The target is an SCP-2 sterol transfer family protein from Simiduia: MSLTFTQLQQRFEAGFLPEKAAGLDSLFQYVVPDGSNFFMRVAGGALDLSAGDAVDPADLIITLEWHTLEQLLAGELSSMQAFMFGHIKVQGSLSLASRLIELFSTDAQH

The starting binder is a nanobody (VHH): EVQLVESGGGVVQPGRSLRLSCAASGFTVSKNLMHWVRQAPGKGLEWIGNIFPDGKLNYNPSLKSLVTISRDDSTNTLYLQMNSLRAEDTAIYYCARNYVDDDGRIFESYTDSWGKGTLVTVSS

Co-folded model of the target and the binder:
């Protein structure tokens, strides 16, 4: 079953580590071909999700299918394994991709 | 021409340590995202870990206590140190690259270059 957008934001916030967001003001576009796109802004030590596509150019574009996103949020799939084996496509700054991994708890059972 | 050549494999007894090497040519190891992966007989690929251009290391949690990744910029070589080897560590070990451009950007989420692998057999 699909998560509501509010539930999606709640899941992201539950895993988010504000202490790892120091100095970030970055826009992350999520492209979900079998679902709905959304984007995340991380600024001022906080994150915010918005539905759809960002008007401003994204600093990092993350492409994944919905079921992969659910597995990541449930802690059933490592983001590095997903990345290595092509379940996540990433375009943009490699340094931001590295930071994105740090922004969320790896123990994200939520 | 981009090449990755793994070496250092062989037959080792359980409990021993082994260091694998990955000699790279055609690109600079320290400017790219580099991975170690393995494939045990009859199994799928298992990611071991990686090293980012800035030196940040990430490891598969199930292997973290057994492995260490390092690199030597002067020889353009990536290393995998494996300790306390077990029979289940028998596998072909590969190094792999994700290309990073001069601006530090990545445009593909999967590796674009692989070595041919080096076989490690852990057997008494």
């Amino acid at each position: 079953m699909s998560l509501t957008f509010t539930q999606l934001q709640q899941r992201f916030e539950a895993g988010f580590l504000p202490e790892k967001a120091a100095g970030l003001d970055s826009l992350f576009q999520y492209v979900v071909p079998d679902g709905s796109n959304f984007f995340m802004r991380v600024a001022g030590g906080a994150l915010d999700l918005s539905a759809g596509d960002a008007v401003d150019p994204a600093d990092l574009i993350i492409t994944l299918e919905w079921h992969t996103l659910e597995q990541l949020l449930a802690g059933e799939l490592s983001s590095m394994q997903a990345f290595m084996f092509g379940h996540i496509k990433v375009q943009g700054s490699l340094s931001l991709a590295s930071r994105l991994i740090e922004l969320f708890s790896t123990d994200a059972q939520h | 021409e981009v090449q990755l050549v793994e070496s250092g494999g062989g037959v080792v007894q359980p409990g021993r340590s082994l260091r694998l090497s990955c000699a790279a040519s055609g690109f600079t190891v320290s400017k790219n995202l580099m991975h170690w992966v393995r494939q045990a007989p009859g199994k799928g690929l298992e990611w071991i870990g990686n090293i980012f251009p800035d030196g940040k290391l990430n490891y598969n949690p199930s292997l973290k206590s057994l492995v260490t990744i390092s690199r030597d910029d002067s020889t353009n070589t990536l290393y995998l140190q494996m300790n306390s080897l077990r029979a289940e560590d028998t596998a072909i070990y590969y190094c792999a690259r994700n290309y990073v451009d001069d601006d530090g950007r990545i445009f593909e989420s999967y590796t674009d270059s692989w070595g041919k692998g080096t076989l490690v057999t852990v057997s008494s």

The site has a hydrophobic helical patch (target M80, F83, M84, F85, L94 and I101), flanked by polar S98 and E102 and by a strand running from K89 to S93. The nanobody's framework covers target M84 and F85, CDR1 and CDR2 meet target L94, and CDR3 forms backbone hydrogen bonds in and around the strand.

Numbering is sequential along each chain and follows no antibody scheme. All structures and binding outcomes here come from computational prediction, and none is measured. Each mutant is compared with the template, the best design so far.

## Mutant 1: F52W, I106P

With F52W in CDR2 and I106P in CDR3, the nanobody is predicted to bind far worse. In the template, binder F52 rests on target L94 and S98, while binder I106 contacts target F83 and L94 and pairs its backbone with target G92. The mutant has no reliable pose. Proline lacks a backbone NH and may disrupt that pairing, and tryptophan may be too bulky.

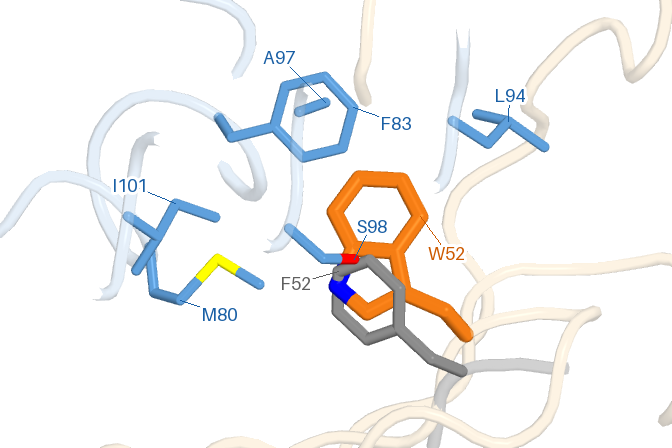
F52W near target M80, F83, L94 and S98, with the old side chain gray, the new one orange and target residues blue. Each close-up shows one of several predicted models, with close polar atoms joined by dashes; the description keeps to bonds found in a majority of the models.

## Mutant 2: N58F

The single CDR2 edit N58F gives a mutant predicted to bind far better. Asparagine only grazes target M80, whereas phenylalanine lies against target M80, S98, I101 and Q109. Binder F52 also gains contact with target M80. The ring probably helps by burying nonpolar surface that the small amide leaves open. This mutant becomes the template.

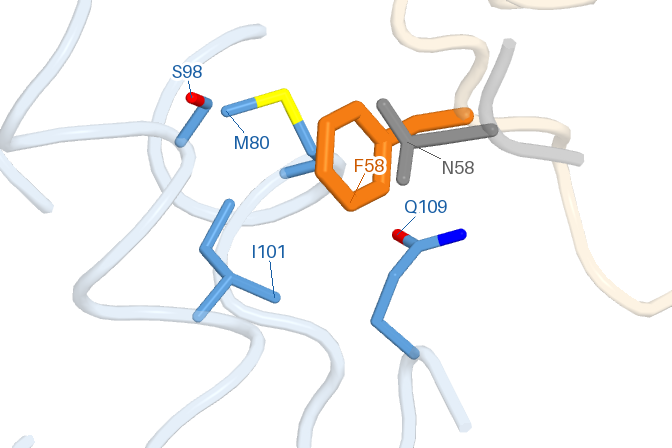
N58F beside target M80, S98, I101 and Q109.

## Mutant 3: F52S, I106T

The mutant pairing F52S with I106T is predicted to bind far worse. Both original side chains press on target L94, and between them they also cover target M80, F83 and V90. No trustworthy pose emerges, but smaller, polar replacements would plausibly cover this greasy surface poorly.

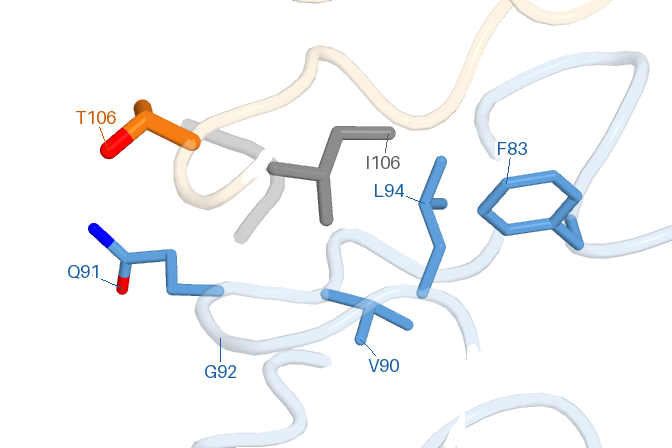
I106T with target F83, V90, G92 and L94.

## Mutant 4: N50L, F58Q, R105Y

Carrying N50L and F58Q in CDR2 and R105Y in CDR3, this mutant is predicted to bind far worse. Binder L50 makes fuller contact with target M80, and binder Y105 reaches target S93 as well as G92. Binder Q58, however, keeps only target M80 of the ring's partners. That loss may outweigh the additions, although the edits are not separated.

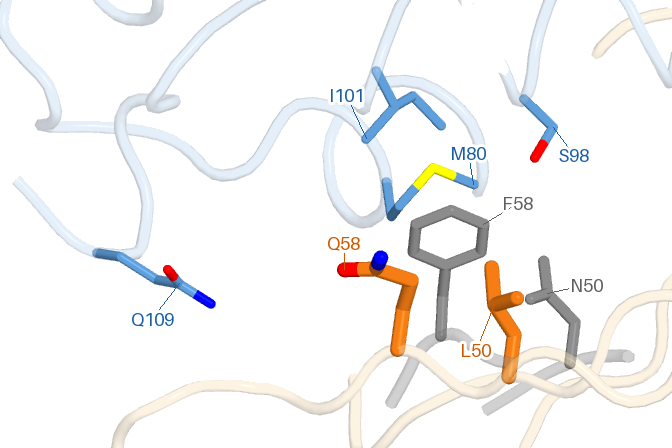
F58Q and N50L near target M80, S98, I101 and Q109.

## Mutant 5: K56N, I106Q

K56N in CDR2, together with I106Q, yields a design predicted to bind far worse. Binder N56 keeps the hydrogen bond to target S98 but loses lysine's salt bridge to target E102. Binder Q106 gives up both its hydrophobic contacts and the backbone bond to target G92. The loosened CDR3 is a likely cause, since glutamine is a poor match for target F83, V90 and L94.

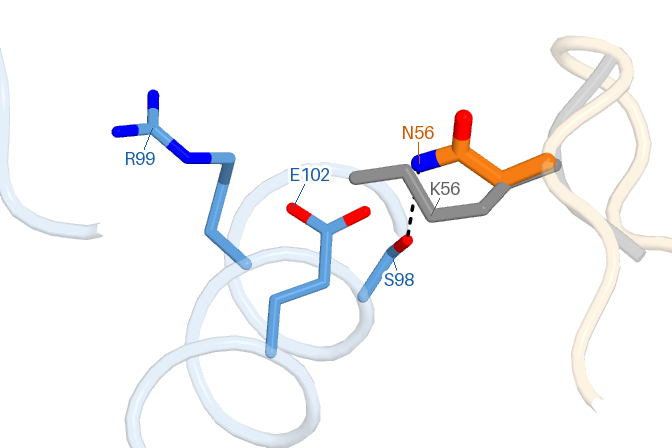
K56N beside target S98, R99 and E102.

## Mutant 6: L33G, N50S, F58L

Here L33G in CDR1 joins N50S and F58L, and the result is predicted to bind far worse. Glycine removes the side chain that covers target F83 and L94. Binder position 50 stays marginal, while binder L58 retains target M80 and I101 but trades target S98 and Q109 for E102. A gap over the hydrophobic patch may explain part of the drop.

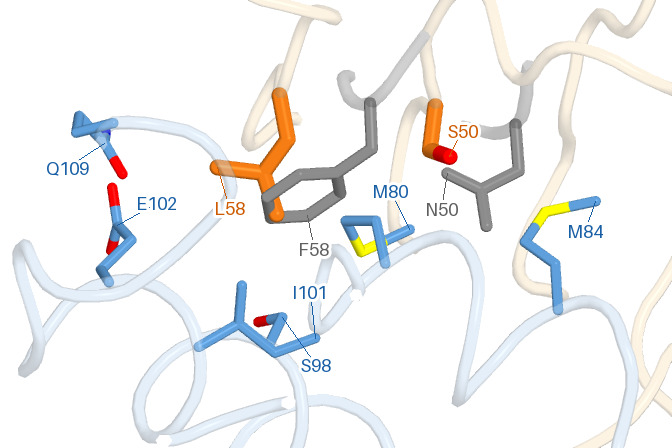
F58L and N50S among target M80, M84, I101 and E102.

## Mutant 7: L33P, H35Y

The CDR1 double mutant L33P, H35Y is predicted to bind far worse. Binder P33 keeps target L94 but loses target F83, and binder Y35 meets target M84 much as histidine does. The backbone bond from binder G104 to target L94 also disappears, suggesting that these edits disturb the neighbouring CDR3.

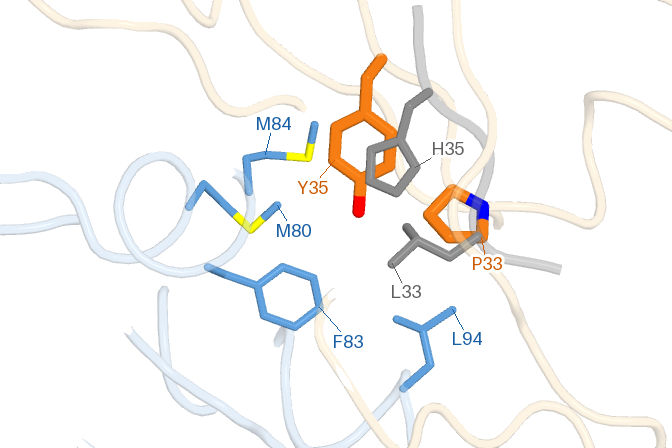
H35Y and L33P near target M80, F83, M84 and L94.

## Mutant 8: F52L, K56G, S109E

With F52L, K56G and the CDR3 edit S109E, the nanobody is predicted to bind about as well as the template, which stays. Binder L52 holds only target L94. Binder G56 loses the links to target S98 and E102, and binder E109 loses serine's contacts with target F83, K89 and V90. These losses do not explain an unchanged outcome, but they suggest that the salt bridge is dispensable.

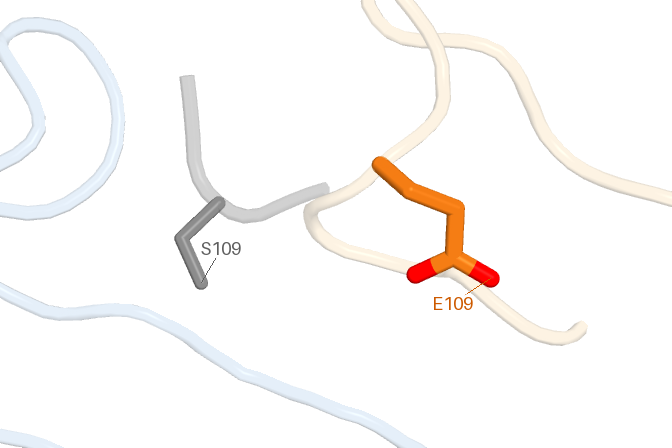
S109E, with the old binder laid onto the new pose and no target residue close enough to draw.

## Mutant 9: F58Y

The F58Y mutant is predicted to bind about the same. Tyrosine preserves the ring's contacts with target M80, S98, I101 and Q109, and adds a hydrogen bond to target S98. The bond brings no evident gain, perhaps because it merely replaces one to water. The template keeps F58.

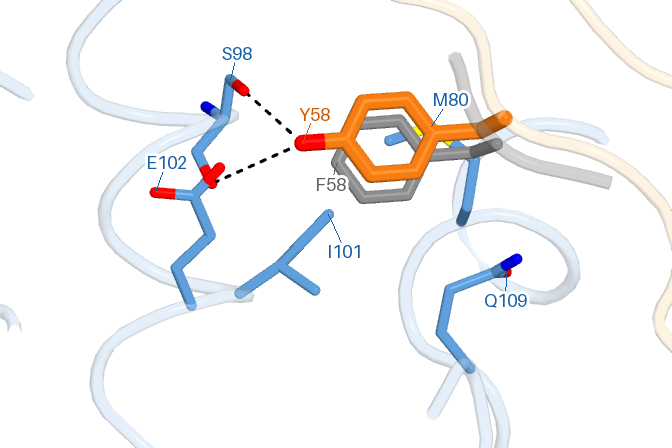
F58Y against target M80, S98, I101 and Q109.

## Mutant 10: F52Y, I106L

F52Y and I106L produce a mutant predicted to bind far worse. Binder Y52 loses target M80, as does binder F58. Binder L106 keeps the backbone bond to target G92 and contact with target F83 and L94, but no longer meets target V90. Both edits are chemically mild, so exact shape seems to matter at one or both positions.

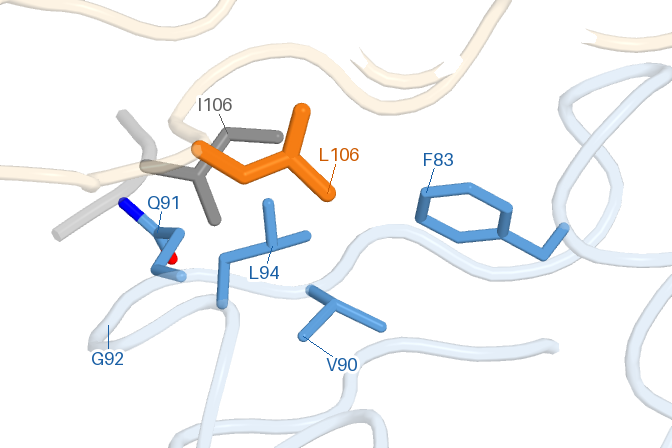
I106L with target F83, V90, G92 and L94.

## Mutant 11: F52S, N98Y, R105Q

When F52S accompanies the CDR3 edits N98Y and R105Q, the design is predicted to bind far worse. Binder Y98 adds contact with target M84 and a hydrogen bond to the backbone of target F83, but binder S52 and Q105 have no lasting contacts. Both mutants containing F52S fare poorly, consistent with a need for hydrophobic cover over target L94.

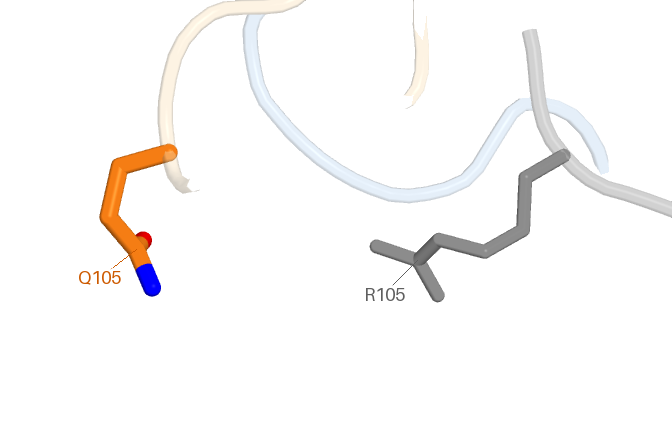
R105Q, with the old binder superimposed on the new pose and no target residue near enough to show.

## Mutant 12: F52L, F107N

Combining F52L with F107N in CDR3 gives a nanobody predicted to bind better. Binder L52 keeps target L94 while releasing target M80 and S98, and position 107 only brushes the target strand before and after. Next door, binder E108 gains a backbone bond to target V90 as binder S109 loses its own bond there. Better strand pairing may be the benefit, though neither edit is tested alone. Both enter the template.

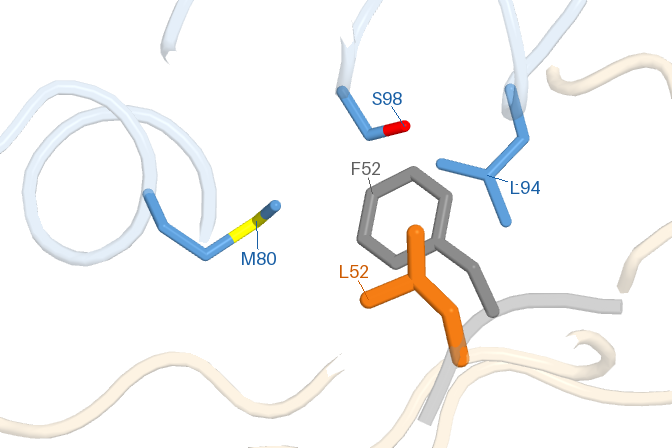
F52L near target M80, L94 and S98.

## Mutant 13: E108A, Y110G, T111P

The CDR3 triple mutant E108A, Y110G, T111P is predicted to bind better. Binder A108 exchanges contacts with target K89 and Q91 for target F83, keeping its backbone bond to target V90. Binder G110 bonds to the backbone of target F83, where tyrosine has no stable contact, and binder P111 stays on target M84. Binder S109 gains hydrogen bonds to the backbone of target G86 and I88.

Small side chains and a stiffening proline may together let the loop settle closer. All three edits are carried forward.

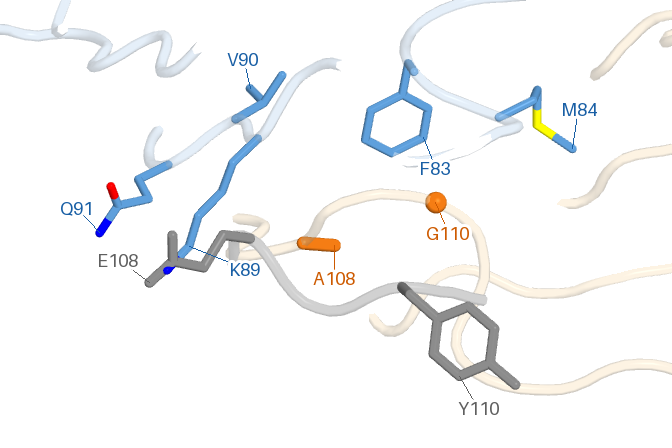
E108A and Y110G beside target F83, M84, K89, V90 and Q91.

## Mutant 14: F58M, A108F

With F58M and A108F, the design is predicted to bind worse. In this template, binder F58 spans target M80, S98, I101 and E102, of which methionine retains only I101. Binder F108 keeps the backbone bond to target V90 but, despite its size, loses target F83. Either loss could account for the decline.

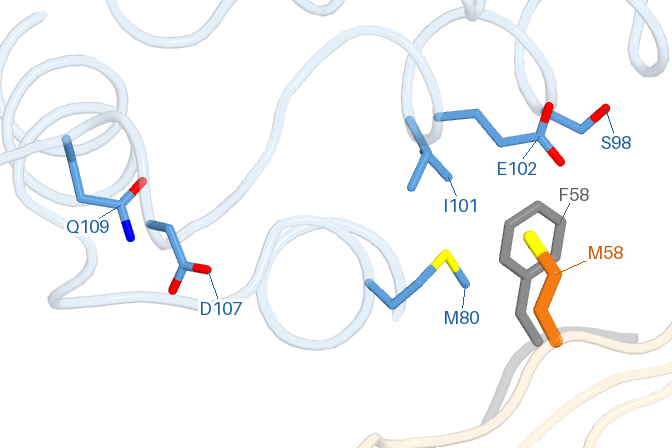
F58M near target M80, S98, I101 and E102.

## Mutant 15: L57I, F58I

The CDR2 mutant L57I, F58I is predicted to bind much like the template, which is retained. Binder position 57 stays out of the interface, and I58 only skims the surface that the ring covers. Binder K56 gains some contact with target S98, but the contacts do not really explain why losing the ring costs so little.

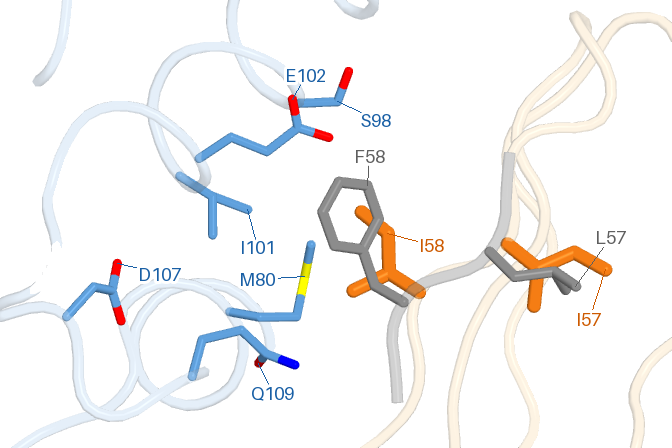
F58I and L57I with target M80, S98, I101 and Q109.

## Mutant 16: F58E, G110A

After F58E and G110A, the nanobody is predicted to bind about the same. Binder E58 replaces ring packing with a hydrogen bond to target S98, close to the like charge of target E102. Binder A110 loses the backbone bond to target F83, and binder S109 loses its bonds to target G86 and I88. New contacts, from binder L45 to target Q81 and binder P111 to target F83, may compensate. Neither edit is kept.

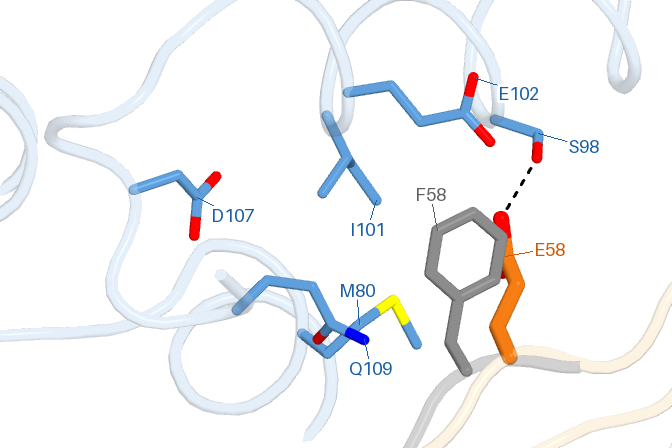
F58E beside target M80, S98, I101 and E102.

## The best design and what the target wants

Mutant 13 is the best overall and is predicted to bind far better than the start. It carries F52L, N58F, F107N, E108A, Y110G and T111P: EVQLVESGGGVVQPGRSLRLSCAASGFTVSKNLMHWVRQAPGKGLEWIGNILPDGKLFYNPSLKSLVTISRDDSTNTLYLQMNSLRAEDTAIYYCARNYVDDDGRINASGPDSWGKGTLVTVSS

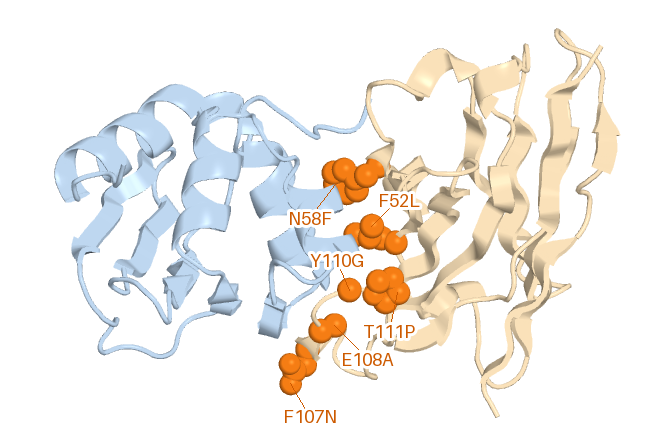
The whole final complex, with the target pale blue, the binder pale orange and side chains that differ from the start as orange spheres.

The predictions favor hydrophobic cover over the helical patch. Binder L33, L52, P53, V100 and I106 surround target L94, while binder H35, L45, W47 and P111 together cover target M80, M84 and F85. Leucine or phenylalanine suits binder position 52. At binder position 58, phenylalanine gives the one large isolated gain and tyrosine matches it, although the final template also tolerates isoleucine or glutamate alongside other edits.

They also favor a CDR3 that pairs with the target backbone, through binder G104, I106, A108 and G110 against target L94, G92, V90 and F83, respectively. Small residues at binder positions 108 to 110, followed by proline, suit this arrangement. Side-chain bonds to target S98 and E102 appear less important.

The predictions discourage replacing binder I106, putting glycine or proline at binder position 33, and putting serine, tyrosine or tryptophan at position 52. Each of these cautions rests on mutants with several edits, so none assigns the loss to a single residue.